The target is an alpha/beta fold hydrolase from Nonomuraea, possibly a single domain of it: MRAVHGRAQSRPVRHDETVLPVAGSLVRAYRAGAGTELVLLHGGRPGGGSGGGPDAGSGGGSGGARQAWEPVWTILARHARVTAPDLPGFGGTPTGGTVPTLTGYAAWLRTFLDACAIDRAALAGMSLGGGIALRAALDMPHRISRVAVCGRLDRRLDGVACPVLVLSGAPCRVADELAAFLCTAKGR

The starting design is a 63-residue minibinder: MRESDEEIFEEFFEDIQEDLKWLFRRNDPGNTPESRRRRERVRETFREEFREAWDKWIRRRNR

Folding the sequences together gives this model.
């Protein structure tokens, strides 16, 4: 629908796709928003049915950041500068030299943050991305200000308590806000 | 133990394990005994590293 109504409260936020060289490999990522740095780490579930579609260009049916974070993108980009990479081996990012372990993915994330000129960021992760976020907070606590982790987002964001874990080198005050955006049950 | 942190851990790791299946299909799809053992070792390493991070988070939450 192309009807545009005045300056109501709603402001859609689009994904700005970019491609970054990281350790000699090209990483596809999506950015939007401004302010505090928030990095979103997806899981790897491909869309075998209607959810994933027929191997679209950026993801090729193997998952990726755009599909994973679409349900919460606008909300998060209103409150933070959001960056969401396709993880090595998923979406539009090749495996490169990344060792297939959580420690290996966390080391890759450090290099990704450097390539983005991000000195410190909050992390939000789902599934594999949640494991990476927790590992990164252990391995490089000075680069990670907060962590929000949940299970799969195929539970609706506004209706279910997900397991939510928050780790940081500082008090976890912002984690409840991040969890609310990622895993919120309606109401309180 | 009122909440089952272990049940949540297992559910969470099952999600991670499903994601690893897709990583393997794309990057290590072989069906020999050696390839199966290699993938199992990768899964066990992910589990160990996730357990370490998880246990530290649980200790911090319970403070």
């Amino acid at each position: 629908m192309r009807a545009v109504h005045g300056r109501a409260q709603s402001r859609p936020v689009r994904h700005d796709e970019t491609v970054l060289p990281v350790a000699g490999s090209l990483v596809r990522a999506y950015r939007a928003g401004a302010g505090t740095e928030l990095v979103l780490l997806h899981g790897g579930r491909p869309g075998g049915g209607s959810g994933g579609g027929p191997d679209a260009g950026s993801g090729g049916g193997s998952g990726g950041a755009r599909q994973a974070w679409e349900p919460v993108w606008t909300i998060l980009a209103r409150h933070a500068r959001v960056t969401a990479p396709d993880l090595p081996g998923f979406g539009g990012t090749p495996t490169g030299g990344t060792v297939p372990t959580l420690t290996g993915y966390a080391a890759w994330l450090r290099t990704f943050l450097d390539a983005c000129a991000i000195d410190r960021a909050a992390l939000a992760g789902m599934s594999l991305g949640g494991g990476i976020a927790l590992r990164a907070a252990l391995d490089m606590p000075h680069r990670i200000s907060r962590v929000a982790v949940c299970g799969r987002l195929d539970r609706r964001l506004d209706g279910v308590a997900c397991p939510v874990l928050v780790l940081s080198g500082a008090p976890c005050r912002v984690a409840d806000e991040l969890a609310a955006f990622l895993c919120t049950a309606k109401g309180r | 133990m009122r909440e089952s942190d272990e049940e949540i851990f297992e559910e969470f790791f099952e999600d991670i394990q499903e994601d690893l299946k897709w990583l393997f299909r794309r990057n290590d799809p072989g069906n020999t005994p050696e390839s199966r053992r290699r993938r199992e070792r990768v899964r066990e390493t992910f589990r160990e590293e996730f357990r370490e991070a998880w246990d530290k988070w649980i200790r911090r939450r319970n403070r």

The binder lays two helices across the target. Its first helix runs past target Ser127 and Leu128 and the glycine-rich loops around Gly44 and Gly89. Its second follows the target from Pro100 through Thr103 to the helix bearing Leu134, Arg135 and Leu138. All structures and binding effects described here come from computer prediction, not from laboratory experiments.

Each step makes one or more substitutions in the current lead, which at first is the starting design.

Is predicted binding impaired by V42Y? Not at all; it is enhanced. In the binder's second helix, Val42 only grazes target Pro100, whereas the longer tyrosine rests against it. Aromatic rings pair well with proline rings, which probably explains the gain, even though binder Phe12 loses touch with target Gly130 and binder Asn27 loses its hydrogen bond to target Thr95. V42Y is carried forward into the current lead.

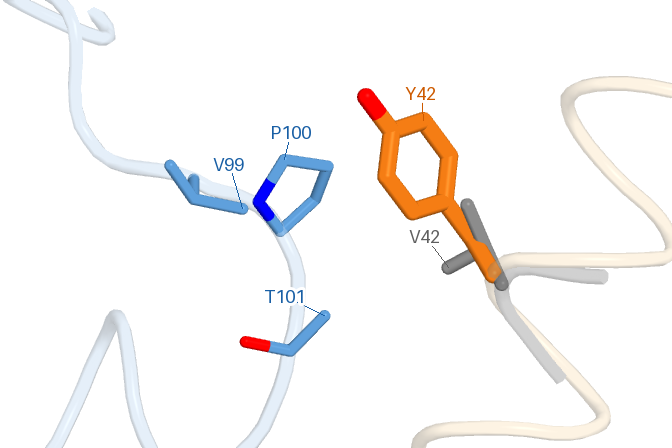
V42Y beside target Val99, Pro100 and Thr101, with the old side chain in gray, the new one in orange and target residues in blue. Only one of the repeated predictions is pictured each time, with dashes for its possible hydrogen bonds; only those that persist from model to model count as bonds in the text.

Does R25I leave predicted binding unchanged? No, it goes down. Neither arginine nor isoleucine at this first-helix position makes lasting contact with the target, and binder Asp15 even gains a salt bridge to target Arg152. The contacts do not explain the decline, and Arg25 stays.

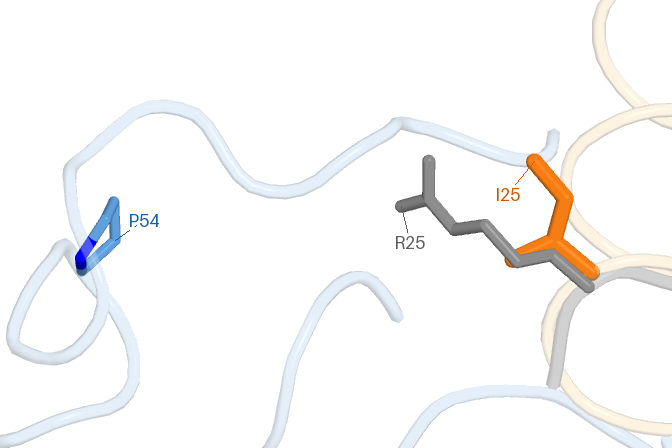
R25I, shown with target Pro54.

Does I16L/W22L/L23Q/E52Q strengthen the binder's modelled hold on the target? No, it gets much weaker, and no reliable bound structure emerges. In the current lead, binder Ile16 sits against target Leu128, binder Trp22 covers target Gly44, Arg45 and Pro46, and binder Leu23 meets target Gly89, Phe90 and Tyr105. Binder Glu52 forms a salt bridge with target Arg135. Putting a polar amide in a greasy spot or removing that charge could each be costly, but the blame cannot be divided. The set is dropped.

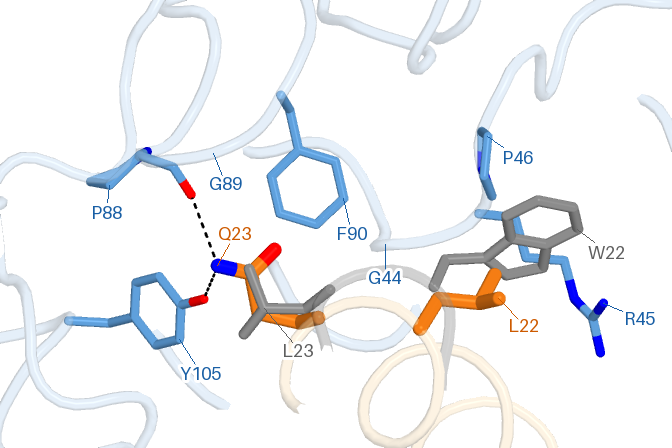
L23Q and W22L near target Gly44, Arg45, Pro46, Gly89, Phe90 and Tyr105.

Is computed binding impaired by E49D? Yes, severely, and the binder can no longer be placed with confidence. From the second helix, Glu49 hydrogen-bonds to the backbone of target Leu102 and Thr103 and to the Thr103 side chain. These residues lie at the start of a target helix, where exposed backbone NH groups welcome a carboxylate. Aspartate keeps the charge but is one carbon shorter, so it probably cannot reach them. Glu49 is retained.

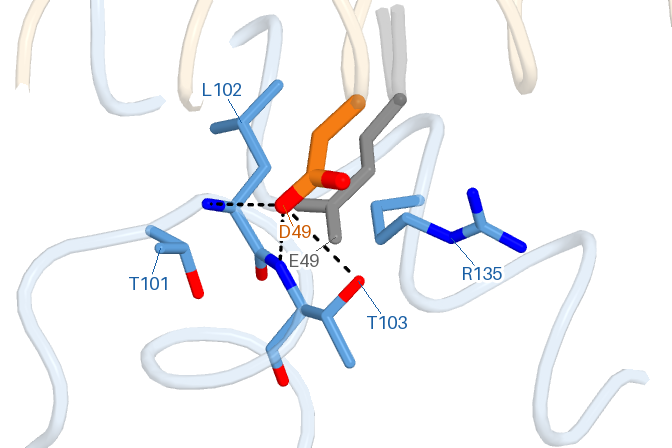
E49D with target Thr101, Leu102, Thr103 and Arg135.

Does T45S leave expected binding unchanged? Yes, essentially. Binder Thr45, one helical turn before Glu49, leans on target Thr101, and serine does the same. The methyl group that distinguishes them seems to add little here. With no clear gain, the current lead keeps threonine.

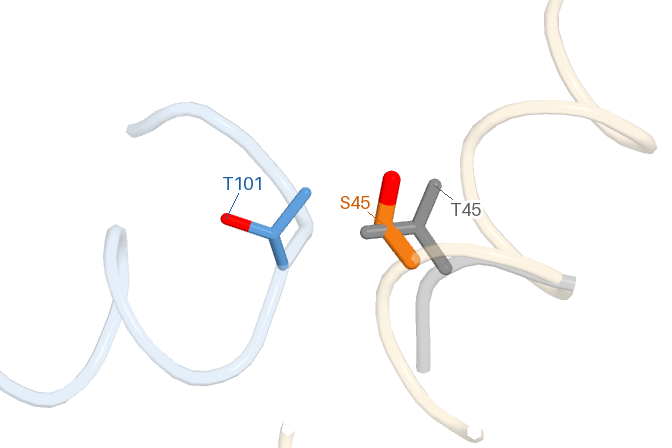
T45S next to target Thr101.

Does I58F tighten the predicted grip on the target? No, it stays roughly where it was. Near the end of the binder's second helix, Ile58 touches target Leu157. Phenylalanine keeps that contact and also reaches target Leu134, while binder Phe12 regains target Gly130. This hydrophobic patch appears to accept either side chain without rewarding the extra contact, so the substitution is not kept.

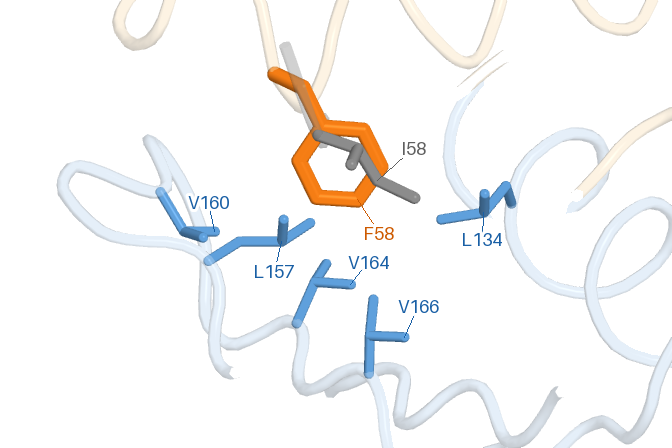
I58F among target Leu134, Leu157, Val160, Val164 and Val166.

Is modelled binding impaired by N27I? No, it is preserved. At the end of the binder's first helix, Asn27 hydrogen-bonds to the backbone of target Gly89 and lies against target Thr95. Isoleucine cannot make that bond, but it keeps Thr95 and adds target Pro100. The new nonpolar contact may offset the lost polar one. Asn27 remains.

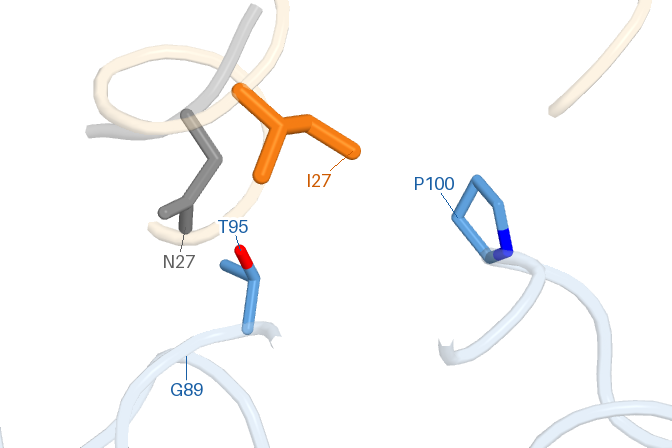
N27I with target Gly89, Thr95 and Pro100.

Does F12W/R25E/N27S/E52K leave computed binding unchanged? No, it falls steeply, leaving no trustworthy model of the complex. Binder Phe12 had been nestled against target Val149 and Leu153, where tryptophan would need more room, and serine shortens the side chain that bonded to target Gly89. The charge is reversed both at binder position 25, which had no stable contact, and at 52, where lysine would face the like-charged target Arg135. Repulsion there is a plausible cause, though not an isolated one. None of these is adopted.

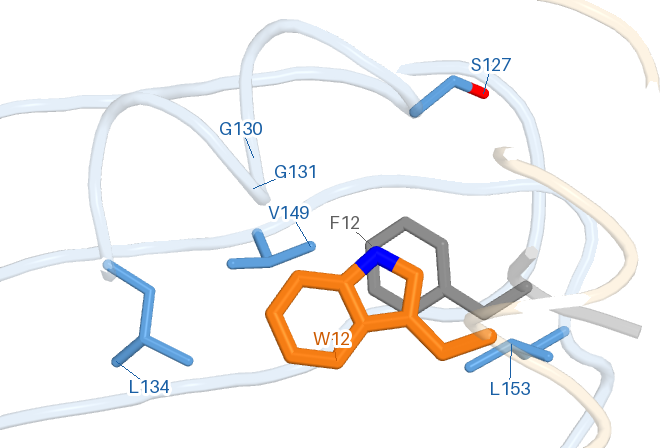
F12W amid target Ser127, Gly130, Gly131, Leu134, Val149 and Leu153.

Does E52I strengthen the predicted hold on the target? No, it weakens sharply, and the binder's position becomes uncertain. Binder Glu52 both pairs with target Arg135 and rests on target Leu138. Isoleucine might suit the leucine, but it offers the arginine no partner. This lone substitution suggests that the salt bridge matters, in keeping with the earlier sets that placed glutamine or lysine here. Glu52 stays.

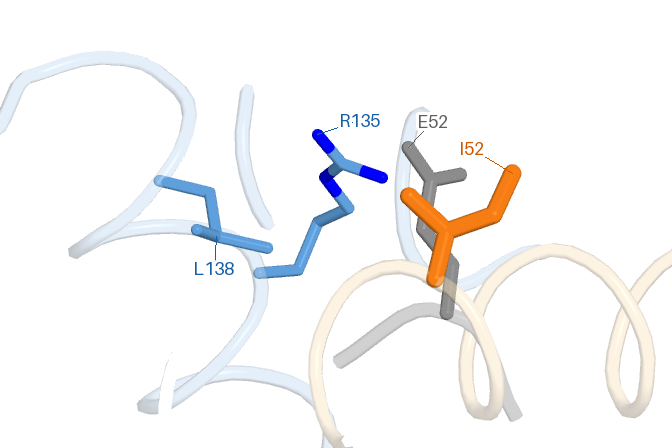
E52I beside target Arg135 and Leu138.

Is expected binding impaired by A53S? Yes, heavily. Binder Ala53, in the second helix, fits against target Leu134. Serine loses that contact and only brushes target Arg135 and Leu138. Binder Glu49 also loses a backbone hydrogen bond to Arg135, and binder Trp57 loses contact with target Ala137. A hydroxyl is probably unwelcome in this close, nonpolar fit, and its neighbours seem to be disturbed as well. Alanine is kept.

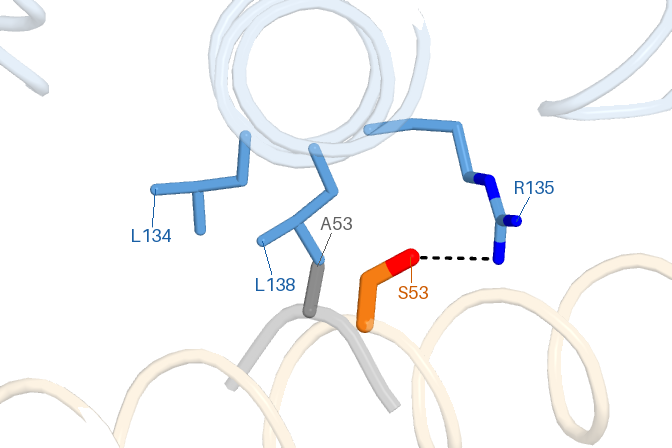
A53S facing target Leu134, Arg135 and Leu138.

Does R26Y/F50M/E52T/A53Q leave modelled binding unchanged? No, it drops a long way, with no dependable placement of the binder. In the current lead, binder Arg26 hydrogen-bonds to the backbone of target Gly91, and binder Phe50 lies on target Leu102 and Gly131. Besides altering both, the set removes the acid at binder position 52 and puts a larger, polar residue at 53. Those two positions have each proved sensitive alone, so this result says little about the other substitutions. The set is discarded.

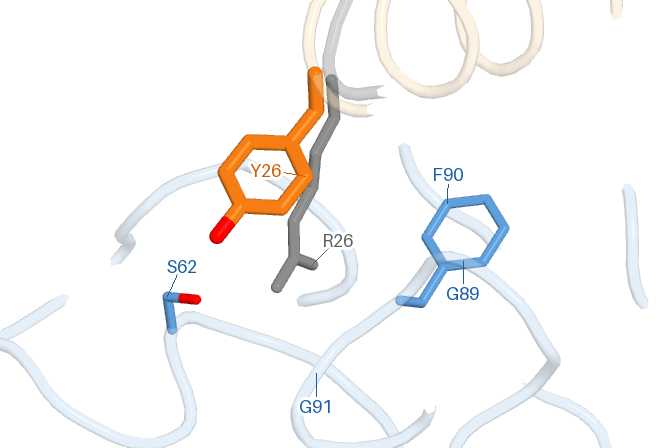
R26Y, with the variant overlaid on the earlier design's pose, near target Ser62, Gly89, Phe90 and Gly91.

Does D15S firm up the computed hold on the target? No, it becomes far weaker. In the binder's first helix, Asp15 sits against target Ser127, while serine makes only glancing contact with Ser127 and target Arg152. Farther away, binder Trp57 loses its hydrogen bond to the backbone of target Leu134. The smaller side chain may fill the space poorly, and a negative charge may be useful near Arg152, although the current lead shows no salt bridge there. Asp15 is retained.

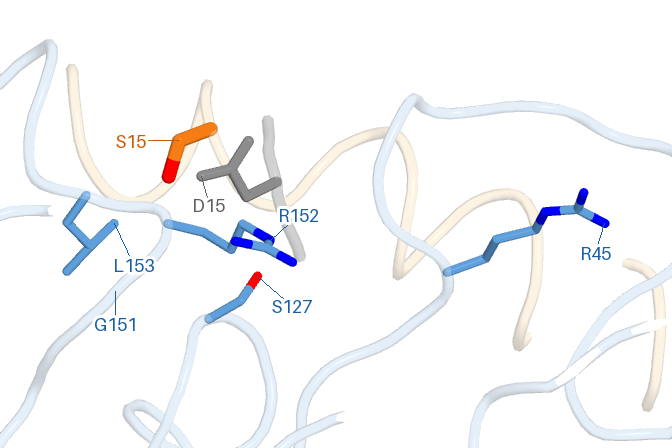
D15S with target Arg45, Ser127, Gly151, Arg152 and Leu153.

Is predicted binding impaired by W22E? On the contrary, it is enhanced. The tryptophan in the binder's first helix lies across target Gly44, Arg45 and Pro46, whereas glutamate only skims target Gly44 and Phe90. The binder shifts on the target: its Phe12 trades target Leu153 for Gly130, and its Trp57 leaves target Leu138. The contacts alone do not account for the gain, but shedding the bulky ring may let the helices settle more comfortably. W22E joins V42Y in the current lead.

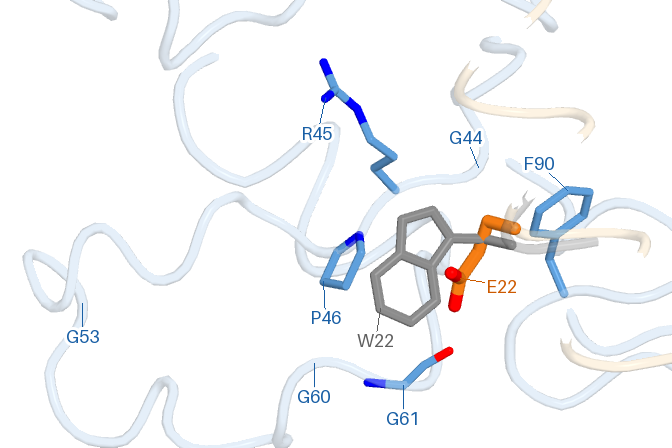
W22E near target Gly44, Arg45, Pro46 and Phe90.

Does Y42L/T45G/E49V/R61D leave expected binding unchanged? No, it plunges, and the model finds no convincing way to seat the binder. The set removes the binder's ring from target Pro100 and its threonine from target Thr101, and glycine tends to loosen a helix. It also reverses the charge of binder Arg61, a tail residue that touched target Cys162 and Pro163. Valine at binder position 49 cannot supply glutamate's hydrogen bonds, a likely contributor given E49D, though the effects are not separable. The current lead stands.

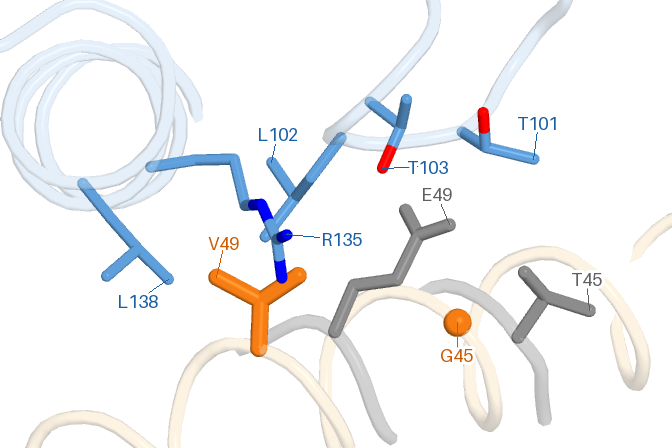
E49V and T45G, with the variant overlaid on the earlier design's pose, beside target Thr101, Leu102, Thr103, Arg135 and Leu138.

Does D5N/E22Q/E49K/F50Y strengthen the modelled hold on the target? No, it is greatly weakened, and the bound arrangement is left in doubt. Binder Asp5 makes only slight contact with target Ala161, and binder Glu22 is similarly light on the target. The other substitutions fall in the heart of the interface, where lysine offers a positive charge to the backbone of target Leu102 and Thr103, and tyrosine brings a hydroxyl toward target Leu102 and Gly131. The loss of Glu49 is again a suspect, without proof. Nothing is carried forward.

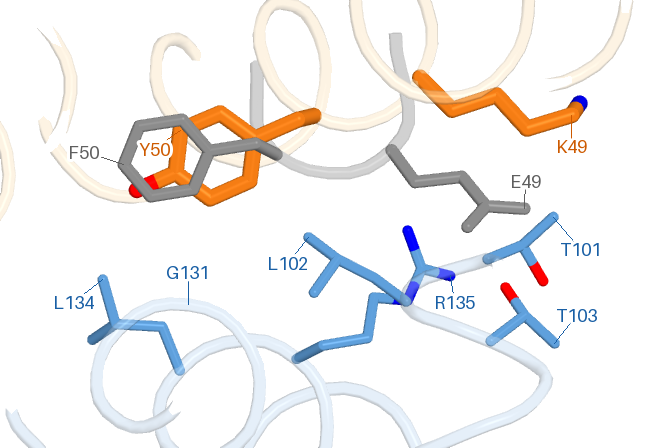
E49K and F50Y, with the variant overlaid on the earlier design's pose, among target Thr101, Leu102, Thr103, Gly131, Leu134 and Arg135.

Is computed binding impaired by I8L/L23Y/S35A/F46M? No, it improves. Binder Tyr23 keeps leucine's contacts with target Gly89 and Phe90 and exchanges target Tyr105 for Thr95 and Pro100. Binder Met46 stays on target Thr101, Leu102 and Leu128 but gives up phenylalanine's contacts with Pro100 and Tyr105. Binder Leu8 lets go of target Val160 and Ala161, and position 35 has no persistent contact before or after.

The binder moves again, its Tyr42 reaching target Val99, its Trp57 target Leu138 and its Ile58 target Leu134, while its Phe24 leaves target Pro100. Flexible methionine may make room for the new tyrosine, but no single substitution can be credited. All four enter the current lead.

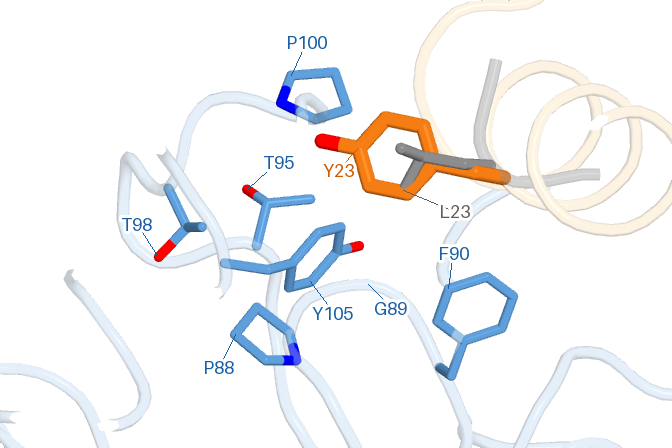
L23Y with target Gly89, Phe90, Thr95, Pro100 and Tyr105.

The best design overall carries I8L/W22E/L23Y/S35A/V42Y/F46M. It is predicted to bind far better than the starting design, with a confidently modelled interface.

Its sequence is: MRESDEELFEEFFEDIQEDLKEYFRRNDPGNTPEARRRRERYRETMREEFREAWDKWIRRRNR

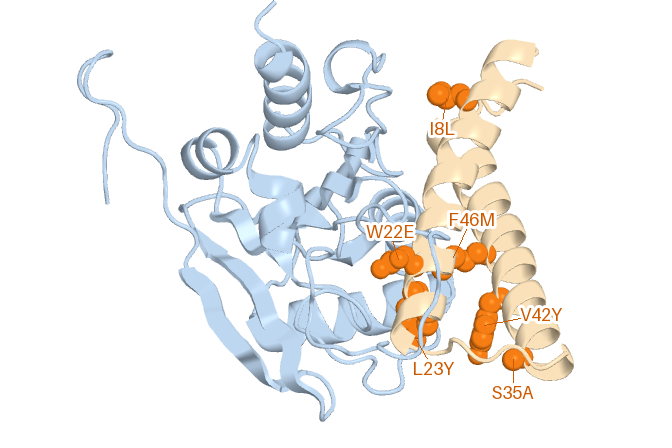
The whole final complex, with the target in pale blue, the binder in pale orange and the side chains that differ from the start as orange spheres.

For this target, the predictions favor a binder whose second helix presents glutamate at 49 to target Leu102 and Thr103, glutamate at 52 to target Arg135, and a small nonpolar alanine at 53 to target Leu134. On the first helix they favor aspartate at 15 against target Ser127, and glutamate over tryptophan at 22. Tyrosine at binder position 42 is preferred to valine beside target Pro100, while Tyr23 and Met46 are supported only as part of their set.

Binder Phe12, Ile16, Phe50 and Trp57 supply hydrophobic packing, and binder Asp19 bonds to the backbone of target Gly44 and Leu128, though none is tested alone. Binder positions 27, 45 and 58 tolerate the single substitutions tried. The predictions argue against shortening Glu49, removing the acid at 15 or 52, making position 53 polar, or putting isoleucine at 25, even though that position makes no lasting contact with the target.